# Nanobody design against a Motilibacter PH domain-containing protein

Target, a PH domain-containing protein from Motilibacter (possibly one domain of it): MADTHKITLHGPGEPLTLQFEADRTLDEWLDQLSTLMREGQVTTLPLAKGSARVNMAHVWGVTAKVAKA

Starting nanobody, numbered sequentially along the chain: EVQLQASGGGLVQAGGSLRLSCAASGRTSSIKSMAWFRQAPGKEREFVTAIWLGLGVTSYTDSVKGRFTISRDNAKNTVYLEMNSLKPEDTAVYYCATLGPFFPEDNIRESFVDYWGQGTQVTVSS

The two are predicted to dock like this:
């Protein structure tokens, strides 16, 4: 089932909100983000308007919600 | 669900070229990046290259840099792998894959794969 996921990354400066449609659950994507944070990967991430290149080593927290239809 | 169909493999002499294609179908709007992996006989499947479909940012494993080029045709939901200066060590089954919504700059591996396609055999004779 494809939902619109909104995930906010917290780090230095303003929070960054990712937005994408995916077939997996929110928890599965949070697990993948946790792996990237643990590894400190520079990662390209989807935004509502374009994309962002983020050094995941500097993300200290992730909050999330599924957008209502 | 996403379906991936890889094609274009075959037998080629060392120094030759091949072009692989991977066409995506199904829920293609969720695909943010696509990748190629390969598995040589007796070895683990390894990352070859990937592309972030929106901006065309690419990543290549070191052993193929300068010889392989990944590209995309947005109208056809298809990515291509142009393989030049082929060597016998490039012999493998090549797999097309999607990586989900996140595109790590480095150390791309099987754990990042969302959907796999069927493999296509590439054989490079000496």
């Amino acid at each position: 089932m494809a939902d619109t996921h909104k995930i906010t990354l917290h780090g230095p400066g303003e929070p960054l909100t990712l937005q994408f449609e995916a077939d997996r659950t929110l928890d599965e994507w949070l697990d993948q983000l946790s792996t990237l944070m643990r590894e400190g990967q520079v990662t390209t991430l989807p935004l509502a308007k374009g994309s962002a290149r983020v050094n995941m080593a500097h993300v200290w927290g992730v909050t999330a919600k599924v957008a209502k239809a | 669900e996403v379906q991936l169909q890889a094609s274009g493999g075959g037998l080629v002499q060392a120094g030759g070229s091949l072009r692989l294609s991977c066409a995506a179908s199904g829920r293609t709007s969720s695909i943010k990046s696509m990748a190629w992996f390969r598995q040589a006989p007796g070895k683990e499947r390894e990352f070859v290259t990937a592309i972030w479909l929106g901006l065309g940012v690419t990543s290549y494993t070191d052993s193929v840099k300068g010889r392989f080029t990944i590209s995309r045709d947005n109208a056809k939901n298809t990515v291509y792998l142009e393989m030049n200066s082929l060597k016998p060590e490039d012999t493998a089954v090549y797999y097309c894959a999607t990586l989900g919504p996140f595109f790590p700059e480095d150390n791309i591996r099987e754990s990042f794969v969302d959907y796999w396609g069927q493999g296509t055999q590439v054989t490079v004779s000496s």

All structures and outcomes here came from computational prediction, and binding was never measured.

## The CDR3 loop and CDR1

The candidate K32Y/F102I/F103V ranked worse than the starting design, which remained the template. Binder Tyr32 packed against target Phe20 and Pro46, which lysine had only grazed, and hydrogen-bonded to the Glu21 backbone. Binder Phe102 had filled a largely hydrophobic patch formed by target Phe20, Trp29, Gln32, Leu33, Leu36, Leu45 and Pro46. Isoleucine gained a backbone hydrogen bond to Gln32 but no longer reached Leu36 or Pro46, while binder Val103 kept the backbone pairing with target Thr44. Poorer filling of the patch may have been the cost, though the edits were not separated.

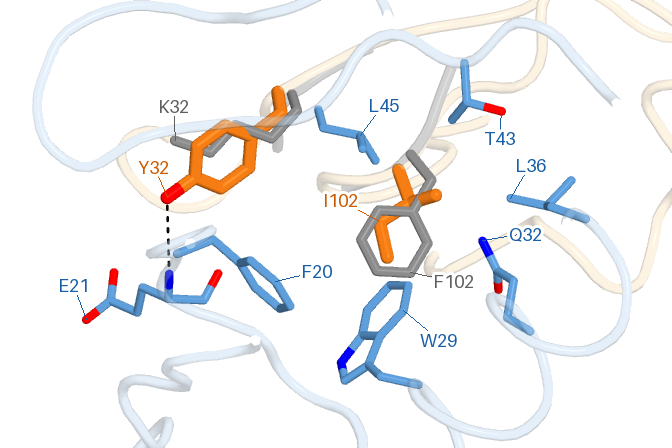
F102I and K32Y near target Phe20, Glu21, Trp29 and Leu36, with old side chains in gray, new ones in orange and target residues in blue. Only one of the repeated predictions is pictured each time, with dashes for its possible hydrogen bonds; the discussion ignores those that don't recur across predictions.

N107D was predicted to be severely damaging. Binder Asn107, in CDR3, had lain at the fringe of target Glu39 and Gln41, and with aspartate there the complex could not be placed reliably. A new negative charge beside Glu39 probably caused repulsion.

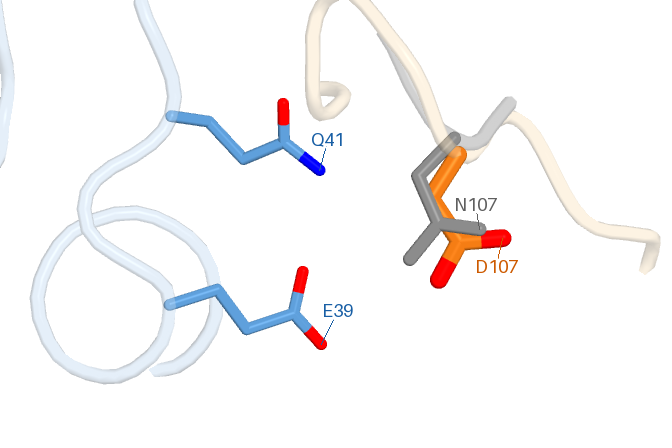
N107D laid onto the template's pose, beside target Glu39 and Gln41.

R27Y, in CDR1, was expected to hurt. Binder Arg27 had formed a salt bridge with target Asp23 and packed against Ala2, whereas tyrosine merely brushed Glu21. This acidic edge of the target appeared to suit a positive charge better than an aromatic ring.

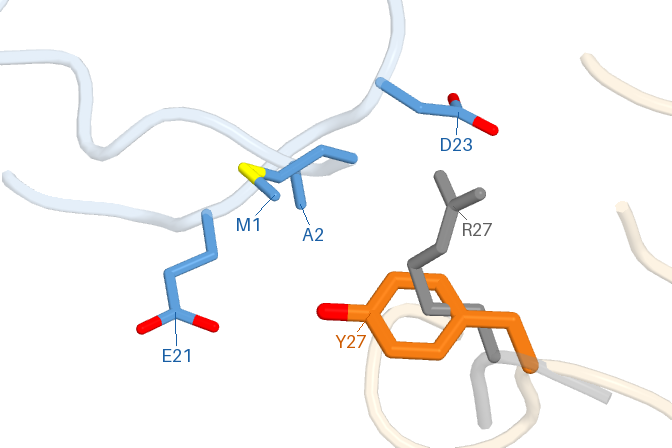
R27Y with target Met1, Ala2, Glu21 and Asp23.

K32Y/F103P/E105Q ranked far worse and gave no dependable binding mode. In the template, binder Phe103 and Glu105 paired backbone to backbone with target Thr44 and Val42, and Glu105 also formed a salt bridge with Arg53. Proline has no amide hydrogen and bends the chain, so it may have broken this strand pairing. Glutamine also removed the charge, and the individual effects remained unknown.

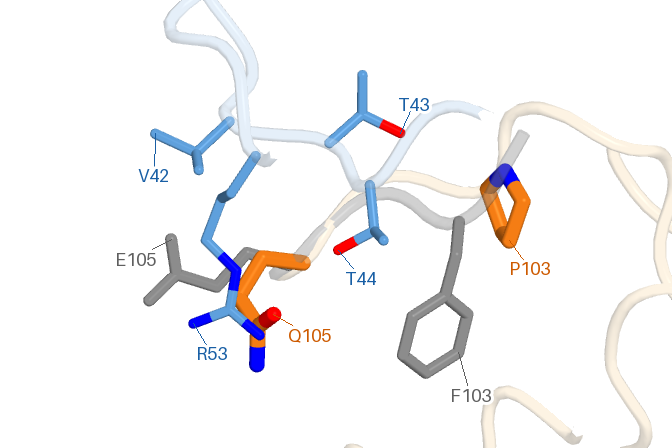
E105Q and F103P along target Val42, Thr43, Thr44 and Arg53.

## CDR1 at target Glu21

S30T was predicted to be advantageous and became the template. Serine had made only marginal contact with target Glu21, but binder Thr30 packed against it, and binder Arg27 picked up contact with target Met1. The added methyl group plausibly filled a small gap while leaving the hydroxyl in place.

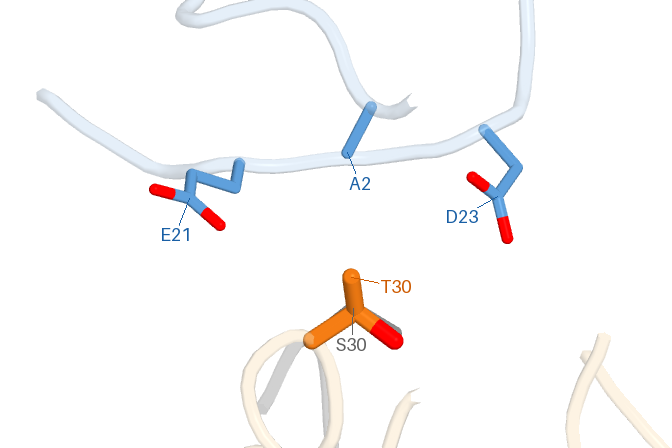
S30T near target Ala2, Glu21 and Asp23.

The same edit next door, S29T, was predicted to make little difference and was not kept. Binder Thr29 hydrogen-bonded to target Glu21, which serine had scarcely reached. Such a bond may gain little if it simply replaces one to water.

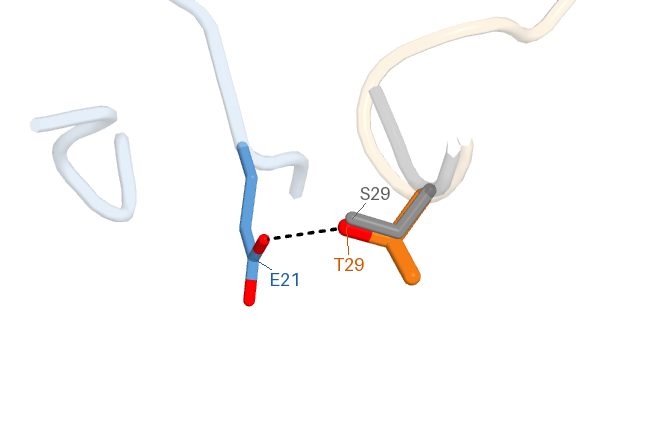
S29T beside target Glu21.

## The CDR3 flanks and neighboring CDR1

P104Y was predicted to diminish binding sharply. Binder Pro104 had nestled against target Leu36 and Gln41, between the two binder residues that paired with the target strand. With tyrosine, no credible pose emerged. The large ring may not have fitted, or the loop may have needed proline's rigidity.

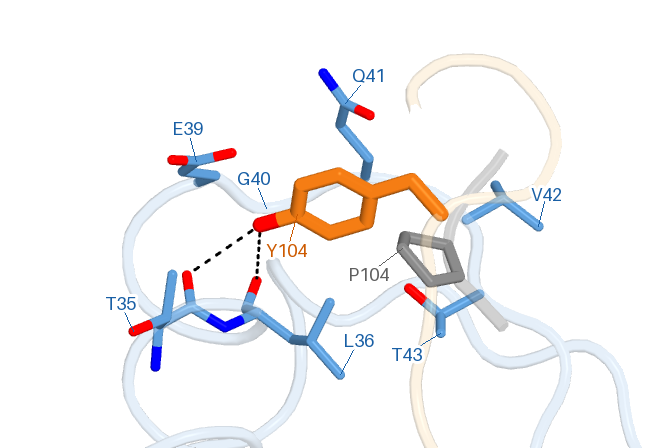
P104Y among target Leu36, Glu39, Gln41 and Thr43.

V113Y ranked worse. Binder Val113 had been only loosely near target Arg24, and Tyr113 formed a backbone hydrogen bond to it. Nearby CDR3 residues gained contacts too, but binder Arg27 lost target Met1 and Ala2, and binder Trp52 in CDR2 lost Ser51. The bulkier residue may have shifted the nanobody, trading contacts in one region for those in another.

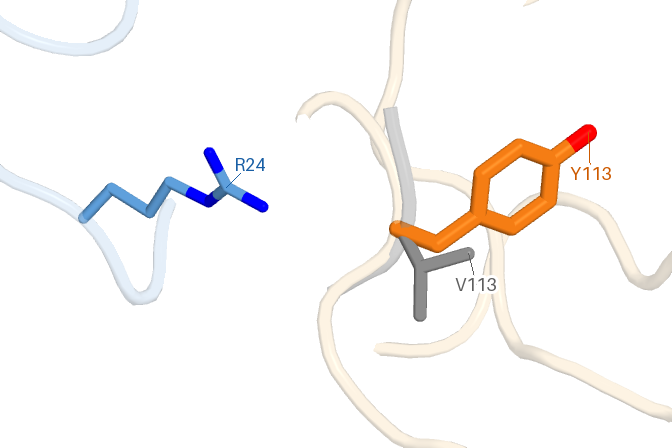
V113Y beside target Arg24.

K32Y/D106E/S111I was predicted to boost binding, and all three edits passed into the template. Binder Tyr32 again lay against target Phe20 and Pro46 and bonded to the Glu21 backbone, this time with CDR3 positions 102 to 105 intact. Binder Glu106 kept aspartate's backbone hydrogen bond to target Gln41, and Ile111 only skimmed target Gln32 and Thr35. In CDR2, Trp52 gained a hydrogen bond to target Ser51 and Leu55 packed against it. The tyrosine made the clearest new contacts, but it was never tested alone.

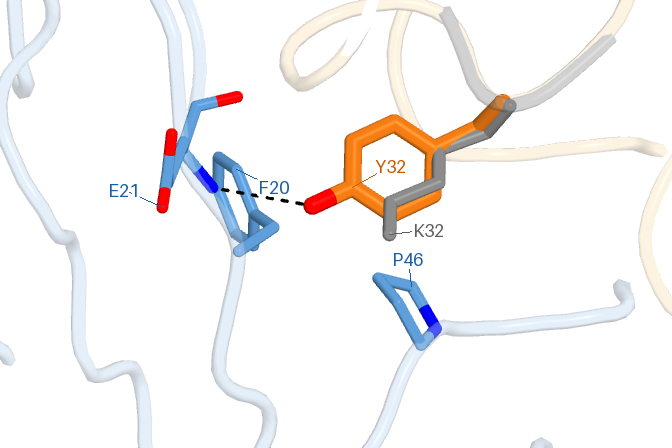
K32Y with target Phe20, Glu21 and Pro46.

S29G was predicted to be tolerated, without a gain that would change the template. Binder Ser29 by then hydrogen-bonded to target Glu21, and glycine gave that bond up. As with threonine, the bond appeared to matter little.

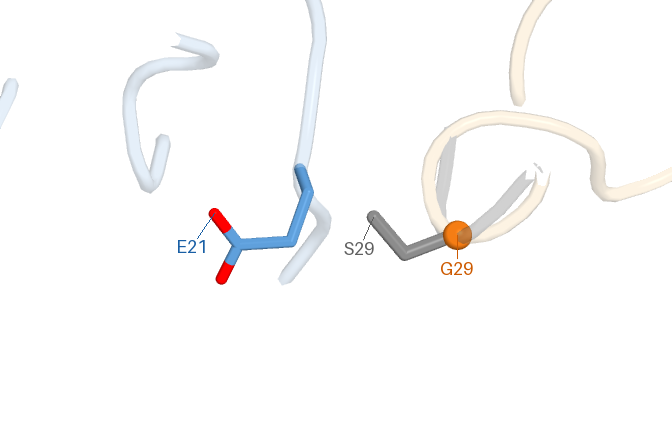
S29G beside target Glu21.

## The hydrophobic patch and its rim

T30S/F102I/E106D ranked far worse. Binder Ser30 exchanged threonine's packing against target Glu21 and Ala22 for a hydrogen bond to Asp23, and Asp106 still bonded to target Gln41. Binder Ile102 lost target Phe20, Leu36 and Pro46. An underfilled patch was again a plausible cause, compounded by undoing the favorable edit at position 30.

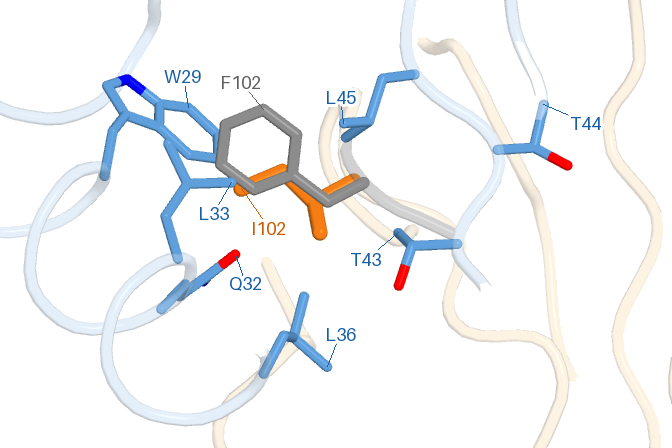
F102I among target Trp29, Gln32, Leu33, Leu36 and Leu45.

R27K/F102R/R109V was expected to hurt badly, and its placement on the target was uncertain. Arginine at binder position 102 would have brought a charge into the hydrophobic patch, while Val109 could not keep the salt bridge from binder Arg109 to target Glu39. Lys27 preserved the charge that had faced target Asp23, so it seemed the mildest of the edits.

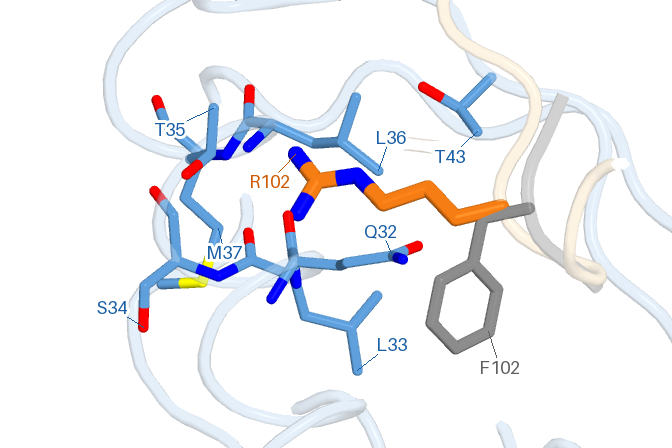
F102R laid onto the template's pose, near target Gln32, Leu33 and Leu36.

For T30S/F103S/F112D, the prediction was a large loss of binding. Binder Ser30 gave up its packing, and Ser103 replaced the pairing and packing with target Thr44 by a backbone hydrogen bond to Thr43. Binder Phe112 had covered target Leu36, but aspartate found no stable partner. Binder Trp52 also came away from target Leu45 and Pro46, suggesting that the whole interface had slipped.

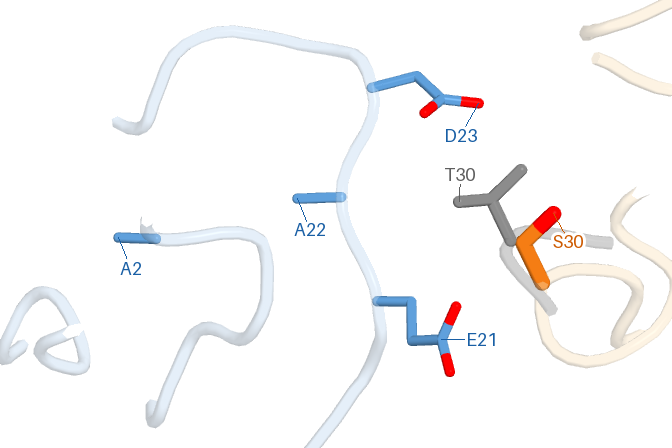
T30S near target Ala2, Glu21, Ala22 and Asp23.

R27L/T30M/P101I was predicted to be highly damaging and left the pose unresolved. Binder Leu27 could not form the salt bridge to target Asp23, and Met30 was much longer than the threonine against Glu21 and Ala22. Binder Pro101 had packed against target Phe20, Trp29 and Pro46, and probably helped to position Phe102. Any of these edits could have been responsible.

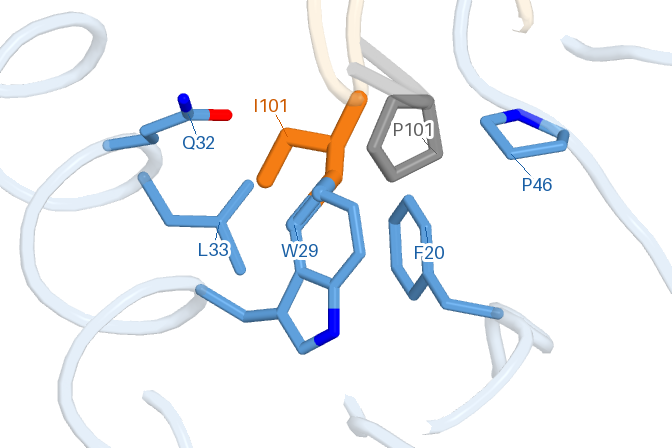
P101I with target Phe20, Trp29, Gln32, Leu33 and Pro46.

G100N/R109Y/I111K also ranked far worse, with no trustworthy structure of the complex. Binder Gly100 had sat just off target Trp29, and Ile111 just off target Gln32 and Thr35. Tyr109 removed the charge that paired with target Glu39. That loss, or a side chain where the loop needed glycine, might have explained the result.

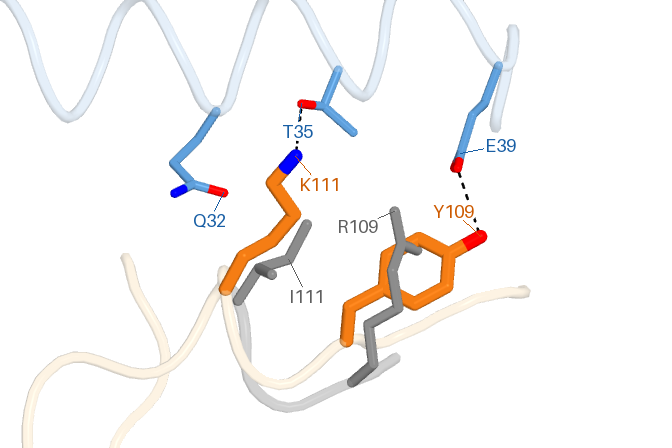
I111K and R109Y near target Gln32, Thr35 and Glu39.

## Target Arg24, the paired strand and the patch

D114F was predicted to diminish binding. Binder Asp114 had formed a salt bridge with target Arg24. Phenylalanine packed against target Arg24, Trp29 and Gln32 and took over the backbone hydrogen bond to Arg24 from binder Val113. The extra packing apparently did not repay the lost charge pair.

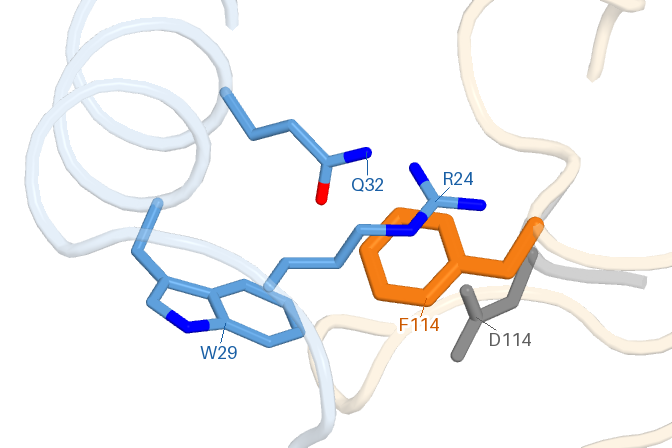
D114F with target Arg24, Trp29 and Gln32.

F102I/F103V/E106D ranked far below the template. Binder Ile102 once more fell short of target Leu36 and Pro46. Val103 kept the backbone pairing with target Thr44 but lost the packing, and Asp106 drifted from Gln41. Binder Trp52 lost target Leu45 and Pro46 as well. Every candidate with Ile102 had ranked worse, which pointed to that edit without isolating it.

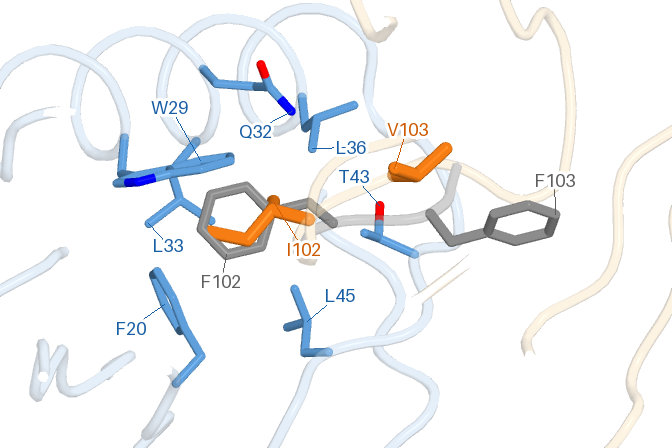
F102I and F103V near target Phe20, Trp29, Leu36, Thr43 and Leu45.

E105I was predicted to be tolerated, ranking about level with the template, and was not adopted. Binder Ile105 lost the salt bridge to target Arg53 but retained both the backbone pairing and the packing with Val42. The charge therefore seemed dispensable, which made proline the likelier problem in K32Y/F103P/E105Q.

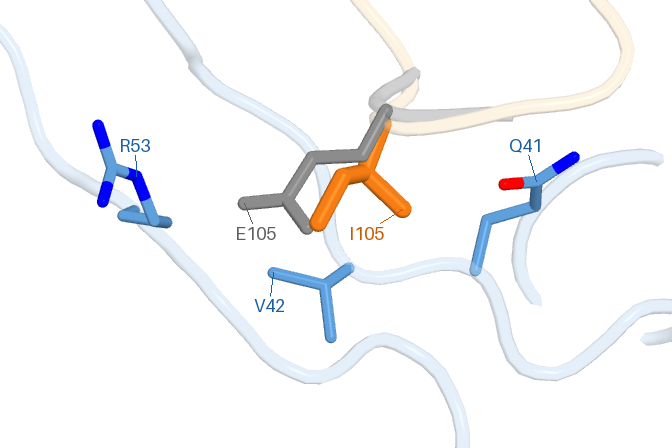
E105I beside target Gln41, Val42 and Arg53.

T30K/Y32Q/F102W was expected to hurt. Binder Trp102 filled the patch, reached target Leu18 and hydrogen-bonded to target Gln32. Binder Lys30 formed salt bridges with target Glu21 and Asp23, but binder Arg27 lost its own to Asp23 and turned to Glu21. Glutamine at binder position 32 kept none of tyrosine's contacts. These losses may have outweighed the gains, leaving the merit of tryptophan alone unsettled.

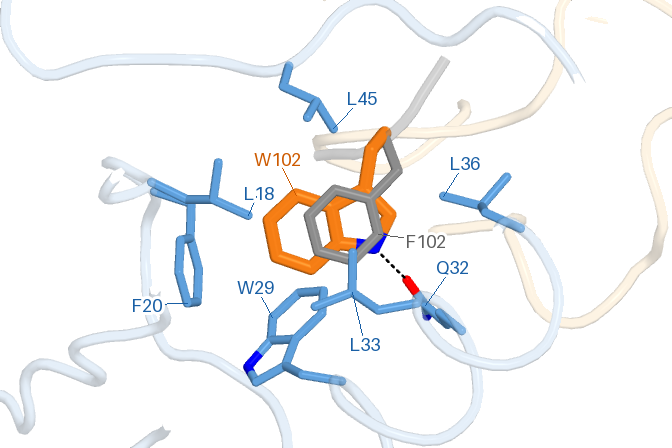
F102W among target Leu18, Phe20, Trp29, Gln32 and Leu36.

## The assembled interface

The best design carried S30T/K32Y/D106E/S111I and ranked far better than the start, although its interface was predicted with only moderate confidence.

Final sequence: EVQLQASGGGLVQAGGSLRLSCAASGRTSTIYSMAWFRQAPGKEREFVTAIWLGLGVTSYTDSVKGRFTISRDNAKNTVYLEMNSLKPEDTAVYYCATLGPFFPEENIREIFVDYWGQGTQVTVSS

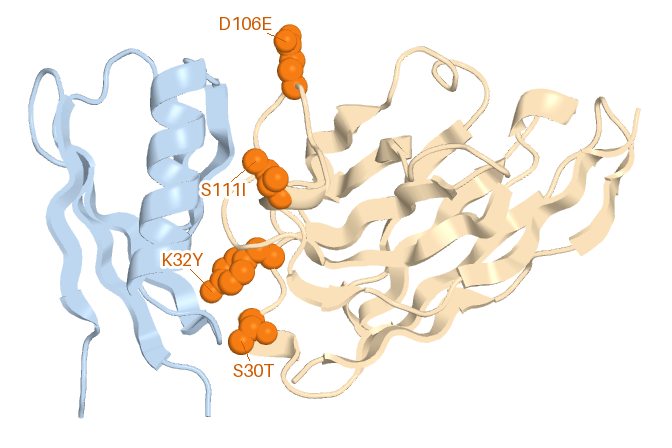
The final complex, with the target in pale blue, the binder in pale orange and the side chains that differ from the start as orange spheres.

The predictions favored a large aromatic residue, Phe102, in the target's hydrophobic patch, flanked by binder Pro101 and Pro104, with Phe112 over target Leu36 and Trp52 against Leu45 and Pro46. They also favored backbone pairing from binder positions 103 and 105 to target Thr44 and Val42, with either glutamate or isoleucine at 105. In CDR1, threonine suited position 30 and tyrosine fitted at 32, while 29 accepted any of the small residues tried.

Around the rim, the preferred designs matched the target's charges: binder Arg27 with Asp23, Asp114 with Arg24 and, less directly tested, Arg109 with Glu39. The predictions argued against an acid at 107, tyrosine at 104 or 113, and aromatic replacements for Arg27 or Asp114. On the evidence of combined edits, they also disfavored a smaller or charged residue at 102 and proline at 103.